The starting design was a nanobody that sat against helices and a loop of the large ribosomal subunit protein eL31 from Thermococcus gammatolerans. Every structure and outcome here came from a model's prediction, and none from an experiment.

The target sequence: MPIEPGQEVIFVVPIRKIKKRVPRWKRAPRAAKFVREWIARHAKAEEVKLEPAVNEKLWERGAEKPPNKLRVKVVVEVVDGKRVAKVSLA

The starting nanobody: QLQLVESGGGLVQAGGSLRLSCTASGSIRNSGWFRQGPGKEREFVAVIDSSGRSRYYVDSVKGRFTISRDNAKNTLYLQMNSLKSEDTAVYYCAAEDLYSRNRRFYWGKGTRVTVSS

A model of the two together, with the target as the first chain:
């Protein structure tokens, strides 16, 4: 679903998917990578910027316990000809 | 409460090297380094497991940074080589308390690294 610049869209990122493949000690950093990649794909964005609260949610329980899913609000903007997704907690 | 104190930051020219240290007030489990550059969000840099044998890095620092630990000293290290201007940031140590039932990260106050052209 293409997001037009300025349009707000709610996504639920299925973080649980990476837990089967990722050893516990690095799950939070891998979850952060997964979230960025997932949003880039689903919002068709070339760059993804997470608000600080999003990152804090992913790491708040240490390295091993990221949330199983993350509900986010995404707004795509065009900056210097590139689609940039700005991501906040929903 | 686990306390963490970073040291080793400073000004260094691009291409240079710097070693950061983080001393914990007690034994630590999973631990790592994060950084926050000017106008940017805090980002993950590296994490190491309690044994020191398993390490994971953000792609932008692979091959240039090495995380390590000395469990006898409750100390975590980050060796930073081939530094780039993009590495300019405040670097934060984070660690889980080895004996605490909650597994949250405790954070240091940060140490500033400036990489000049």
């Amino acid at each position: 679903m293409p997001i037009e610049p300025g349009q707000e869209v709610i996504f639920v990122v299925p973080i649980r998917k990476i837990k089967k493949r990722v050893p516990r000690w690095k799950r939070a950093p891998r979850a952060a990578k997964f979230v960025r990649e997932w949003i880039a794909r689903h919002a068709k964005a070339e760059e993804v910027k997470l608000e600080p609260a999003v990152n804090e949610k992913l790491w708040e329980r240490g390295a091993e316990k990221p949330p199983n899913k993350l509900r986010v609000k995404v707004v795509v903007e065009v900056v210097d000809g590139k689609r940039v997704a700005k991501v906040s907690l929903a | 409460q686990l306390q963490l104190v970073e040291s080793g930051g400073g000004l260094v020219q691009a291409g240079g090297s710097l070693r950061l240290s983080c001393t914990a007030s007690g034994s630590i489990r999973n631990s790592g380094w994060f950084r926050q550059g000017p106008g940017k969000e805090r980002e993950f840099v590296a994490v190491i497991d309690s044994s020191g044998r398993s390490r994971y890095y953000v792609d932008s620092v692979k091959g240039r940074f090495t995380i390590s630990r000395d469990n006898a000293k409750n100390t975590l290290y980050l060796q930073m080589n081939s530094l780039k201007s993009e590495d300019t940031a405040v670097y934060y140590c984070a660690a889980e308390d080895l004996y605490s039932r909650n597994r949250r990260f405790y954070w240091g106050k940060g140490t500033r690294v400036t990489v000049s052209s």

Numbering ran sequentially along each chain, without an antibody scheme. The binder's Asn30, Val47, Asp49, Ser54 and Tyr56 gathered around target Trp25, while its Phe44 and Phe34 rested on target Pro29 and Trp59, respectively. Binder Arg29 and Arg103 formed salt bridges with Glu64 in the target's loop, binder Glu96 hydrogen-bonded to that loop's backbone, and binder Glu41 paired with target Arg36. Each mutant was made from the best binder so far, the parent, and compared with it.

The first mutant combined N30T, Y56D and R103H, and the predicted effect was negative. It took away the tyrosine covering target Trp25, Lys26, Pro29 and Arg30, along with two partners of target Glu64. No reliable pose emerged, so any of those losses might have been responsible.

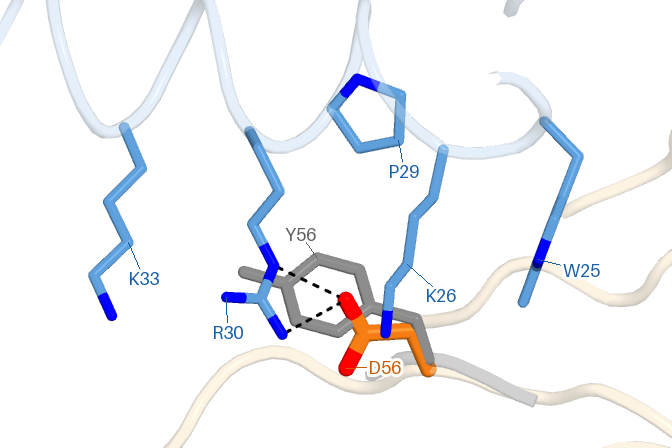
Y56D by target Trp25, Pro29 and Arg30, with the old side chain gray, the new orange and the target's residues blue. Here and below, any dashes link polar atoms that lie close in one sampled model; the text counts only contacts that most of the models share.

V47F with F105N had a negative predicted effect. Val47 had touched target Trp25, and Phe105 had covered target Gly62 and Ala63. The mutant could not be placed with confidence; a rigid ring may have crowded one site, or a small amide left the other bare.

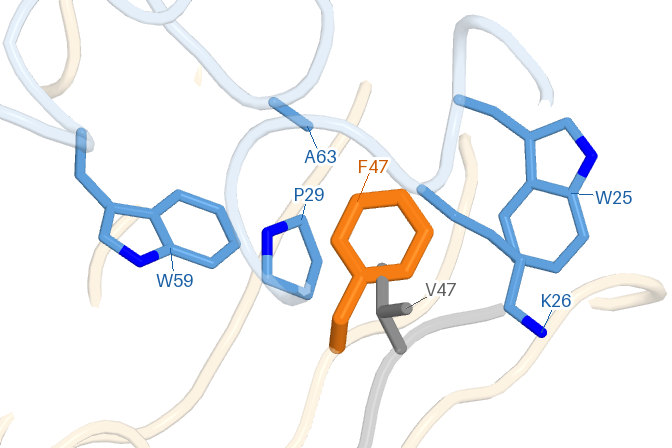
V47F by target Trp25, Pro29 and Trp59.

For N30H with F105M, the prediction was negative. Asn30 had hydrogen-bonded to target Glu64, and Phe105 had lain against the same loop. Changing both may have unsettled that edge, but the pose was too uncertain to tell.

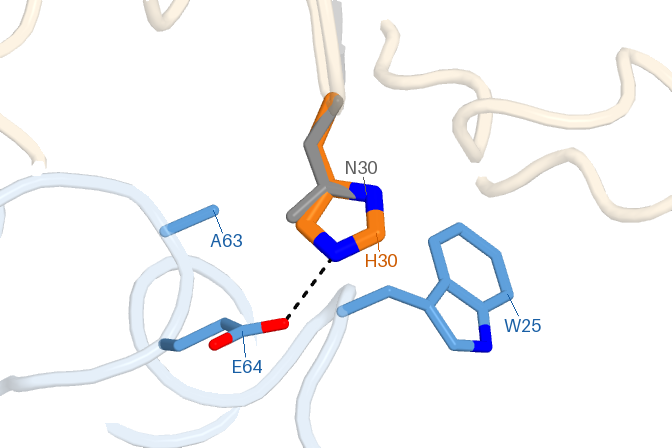
N30H by target Trp25, Ala63 and Glu64.

Next came V47L, R55T and F105M, whose predicted effect was positive. Valine had reached only target Trp25, whereas the longer leucine also met Lys26, Pro29, Trp59 and Ala63. Met105 kept target Gly62 and traded Ala63 for Trp59, while Thr55, like the arginine, only grazed target Trp25. Better filling between the target's tryptophans seemed a likely reason, though no replacement was isolated. This mutant became the parent.

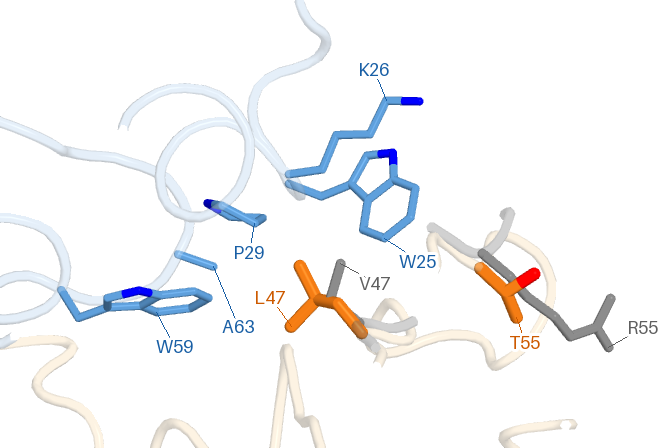
V47L and R55T by target Trp25, Pro29 and Trp59.

S54W, Y56Q and E96I together had a strongly negative predicted effect. Ser54 and Tyr56 had both leaned on target Trp25, and Glu96 had made a hydrogen bond to the backbone of target Ala63, which an isoleucine side chain could not supply. Without a trustworthy pose, the cause stayed open.

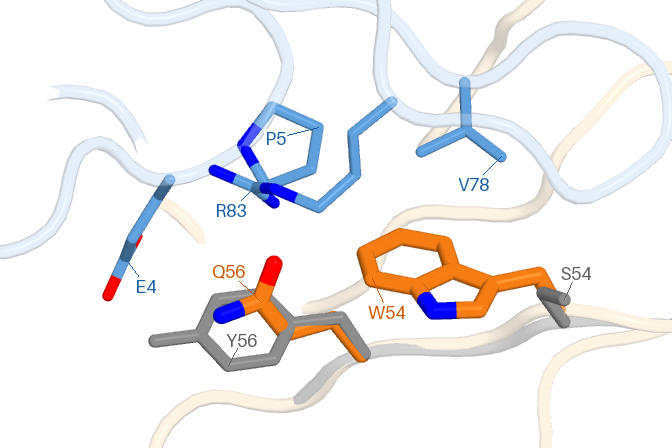
Y56Q and S54W by target Glu4, Pro5, Val78 and Arg83, with the parent overlaid on the mutant's pose.

The predicted effect of T55E, Y56M and M105Q was strongly negative. Thr55 had offered little contact, so the likelier costs were the missing Tyr56 ring and a polar amide where methionine had met target Trp59. The new contacts could not be read reliably.

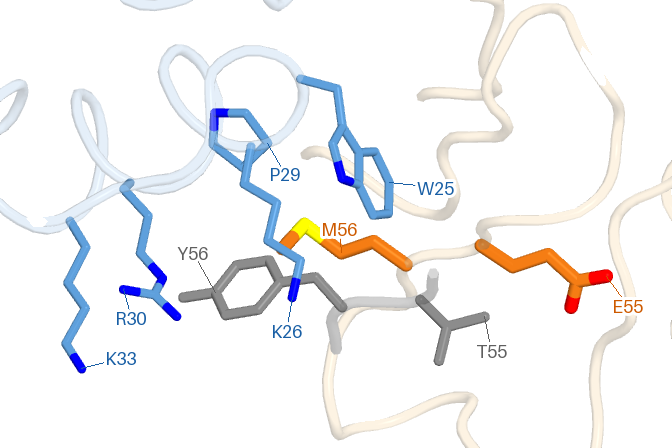
Y56M and T55E by target Trp25, Pro29 and Arg30.

With T55I, Y56W and R103W, the prediction was again strongly negative. In the parent, Arg103 had shared a backbone hydrogen bond with target Gly62; the mutant found no convincing placement. Tryptophan kept binder position 56 aromatic but may have been too broad, although its companions could also have been responsible.

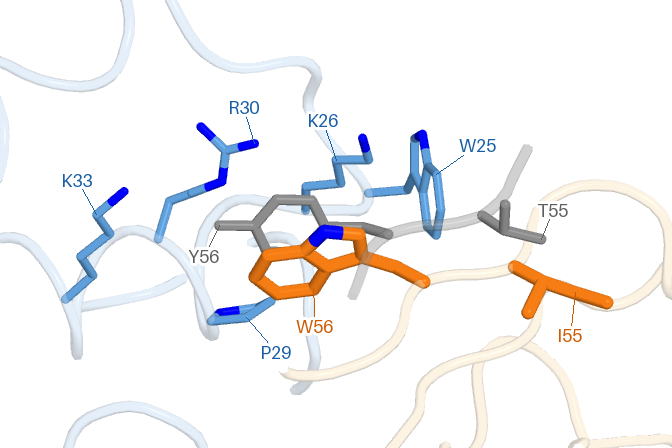
Y56W and T55I by target Trp25, Lys26 and Pro29.

N30K, L47W and T55L gave a strongly negative predicted effect. Asn30 and Leu47 had both nestled against target Trp25 and Ala63. Enlarging both might have overfilled that space, though no dependable pose was available to show it.

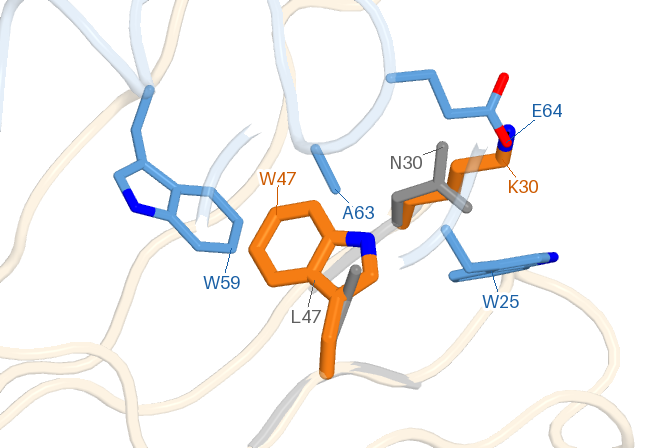
L47W and N30K by target Trp25, Trp59 and Glu64, with the parent overlaid on the mutant's pose.

When N30H was paired with D49P, the predicted effect was positive. His30 kept asparagine's contacts, including the hydrogen bond to target Glu64, and added packing against that glutamate. Pro49 touched target Trp25 as aspartate had, plausibly offering the ring a better, nonpolar neighbour. Binder Leu47 lost target Ala63. Both replacements were carried forward; histidine had earlier appeared in a losing mutant, so its company seemed to matter.

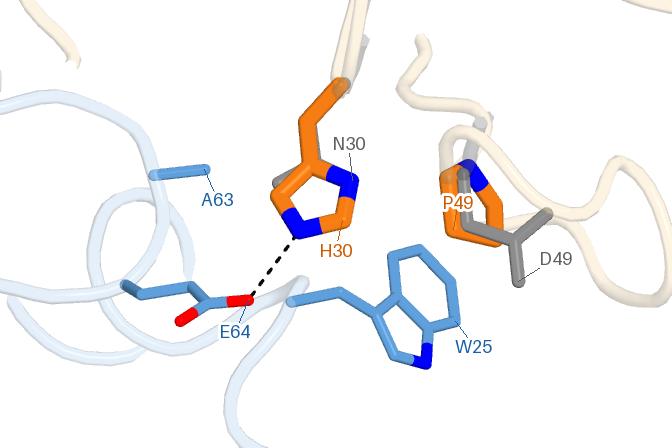
N30H and D49P by target Trp25, Ala63 and Glu64.

L47V with S51N was strongly negative in its predicted effect. Valine retained target Trp25 but lost Lys26, Pro29 and Trp59, while binder position 51 made no steady contact either way. New salt bridges to target Lys33 and Glu64 apparently could not repay the lost packing.

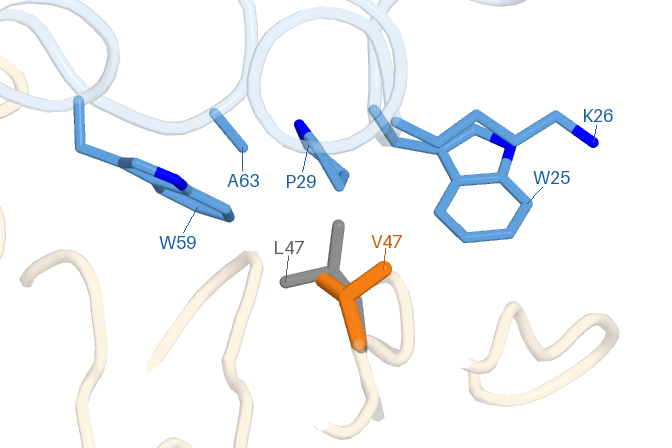
L47V by target Trp25, Pro29 and Trp59.

S54G and S100A produced a positive predicted effect, and both entered the parent. Gly54 only brushed target Trp25, where serine had rested against it, and binder position 100 had no steady contact before or after. Contacts with target Lys26 and Asn55 also disappeared, so the interface did not explain the gain.

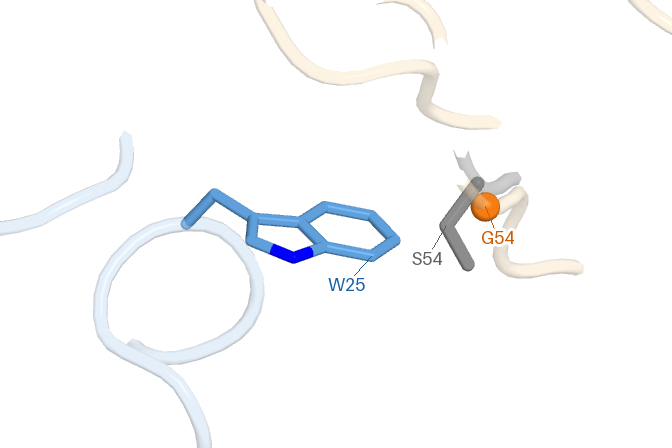
S54G by target Trp25.

For H30V, R103W and M105S, the predicted effect was strongly negative. Val30 gave up histidine's hold on target Trp25 and Glu64, and Ser105 no longer reached target Trp59 or Gly62. Trp103 took over those two contacts, but binder Leu47 lost target Trp59 and binder Arg29 lost its salt bridge. One large ring seemingly could not compensate for two shortened side chains.

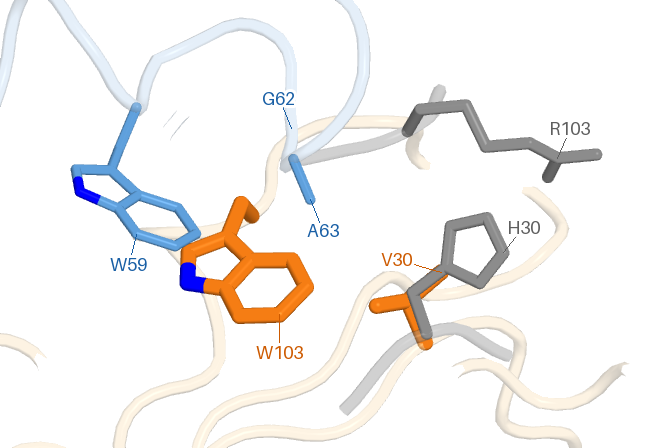
R103W and H30V by target Trp59, Gly62 and Ala63, with the parent overlaid on the mutant's pose.

S50G with Y99E had an essentially neutral predicted effect, and the parent stayed. Neither position engaged the target steadily, before or after. Binder Glu41 lost its bonds to target Arg36 and the Leu50 backbone, at no evident net cost.

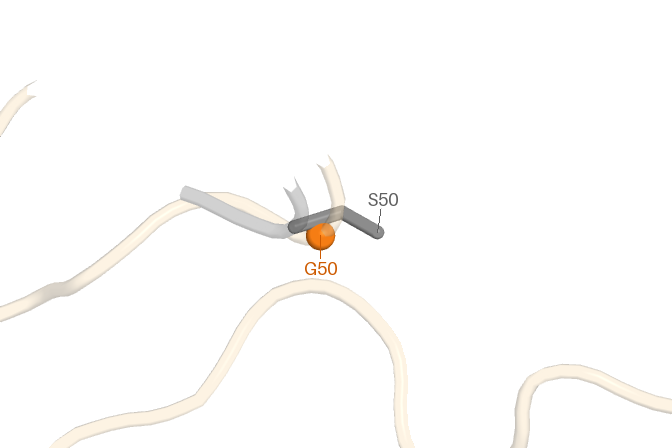
S50G, with no target residue near enough to draw.

The predicted effect of H30G with L47W was slightly negative. Glycine surrendered all of histidine's contacts. Trp47 lost target Pro29 but lay against Trp25, Trp59 and Ala63, and hydrogen-bonded to the Trp25 backbone. Perhaps glycine left room for the ring that lysine at binder position 30 had not, although several salt bridges shifted too.

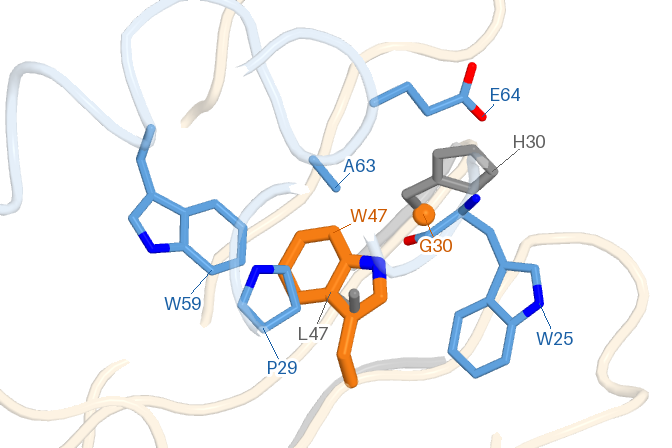
L47W and H30G by target Trp25, Trp59 and Glu64.

P49F, T55V and Y56M brought a strongly negative predicted effect. Pro49 and Tyr56 had both bordered target Trp25, and the mutant had no well-defined pose. Added bulk at the first position or the missing ring at the second could have spoiled that fit.

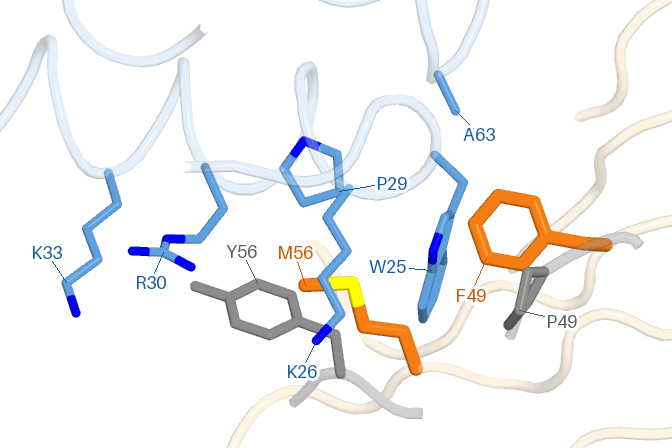
Y56M and P49F by target Trp25, Pro29 and Arg30.

S50G and Y99E returned with N102P, and the predicted effect was positive. None of these positions held a steady target contact, before or after, and binder Arg103 lost its backbone bond to target Gly62. Since the pair alone had been neutral, proline made the difference in this setting, possibly by stiffening the binder's loop. All three were kept.

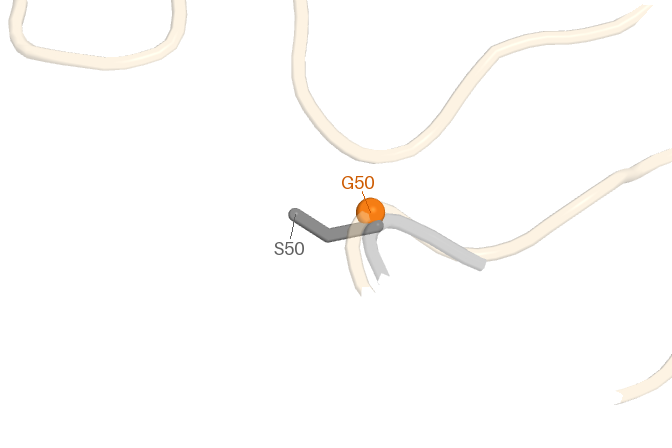
S50G, with no target residue within drawing distance.

R29Y, E99S and A100E were about neutral in predicted effect and were not adopted. Tyr29 only skimmed target Glu64, where arginine had formed a salt bridge, and the other two positions remained without steady contacts. That bridge therefore looked dispensable here.

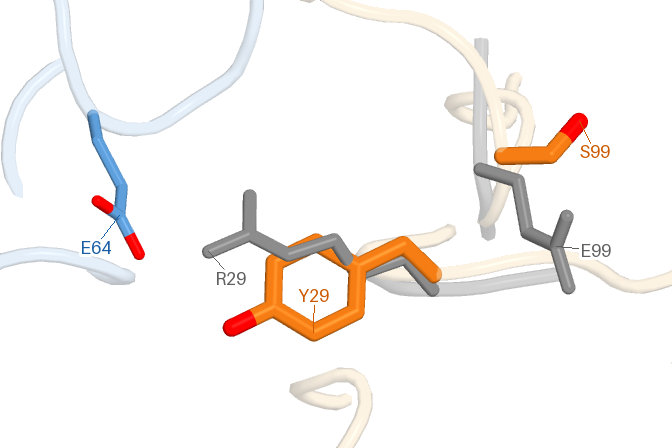
R29Y and E99S, with target Glu64.

With L47V, P49M and M105V, the predicted effect was strongly negative. Val47 lost target Pro29, while Met49 and Val105 kept their predecessors' partners. Binder Glu41 also lost its salt bridge and hydrogen bond, but that had been tolerated before, so looser filling by the shorter valines was a plausible cause.

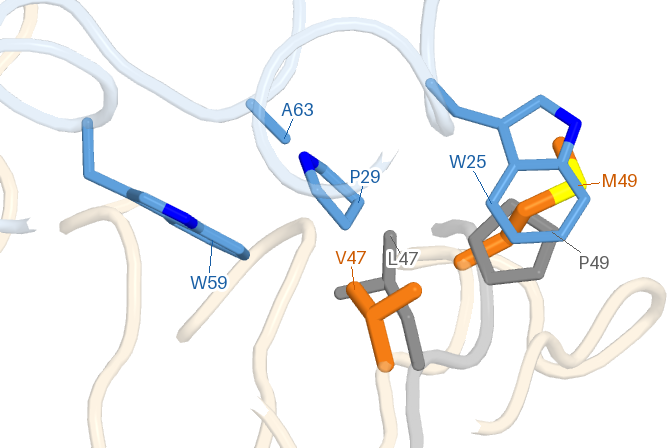
L47V and P49M by target Trp25, Pro29 and Trp59.

L47V, P49N and R104K had a negative predicted effect. Val47 lost target Pro29 and Trp59, Asn49 set a polar group against target Trp25, and Lys104 stayed as marginal as the arginine. Reduced nonpolar packing again seemed the likeliest explanation.

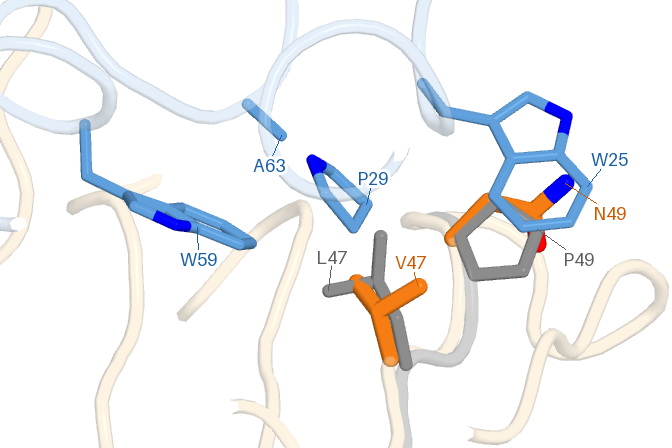
L47V and P49N by target Trp25, Pro29 and Trp59.

The best design overall carried N30H, V47L, D49P, S50G, S54G, R55T, Y99E, S100A, N102P and F105M. Their combined predicted effect over the start was strongly positive, and the interface was modelled with confidence.

Its sequence: QLQLVESGGGLVQAGGSLRLSCTASGSIRHSGWFRQGPGKEREFVALIPGSGRGTYYVDSVKGRFTISRDNAKNTLYLQMNSLKSEDTAVYYCAAEDLEARPRRMYWGKGTRVTVSS

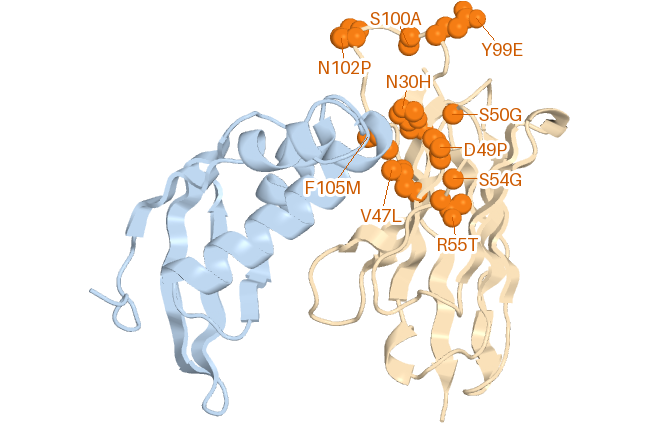
The final complex, with the target pale blue, the binder pale orange and side chains changed from the start as orange spheres.

What the predictions favored was closely fitted, largely nonpolar cover for target Trp25, Pro29 and Trp59. On the binder, that meant leucine's reach at 47, compact proline at 49, tyrosine at 56 and flexible methionine at 105, beside the unvaried Phe34 and Phe44. Around that core, binder His30 both packed against and hydrogen-bonded to target Glu64, binder Glu96 held the backbone of target Ala63, and binder Glu41 met target Arg36 and Leu50. Away from the contacts, the binder's Pro102 was favored too.

The predictions went against mutants that returned binder Leu47 to valine, put a large ring there, replaced Tyr56, or made position 105 small or polar, and extra salt bridges did not rescue lost packing. Because replacements came in groups, these were recurring patterns rather than separately established rules.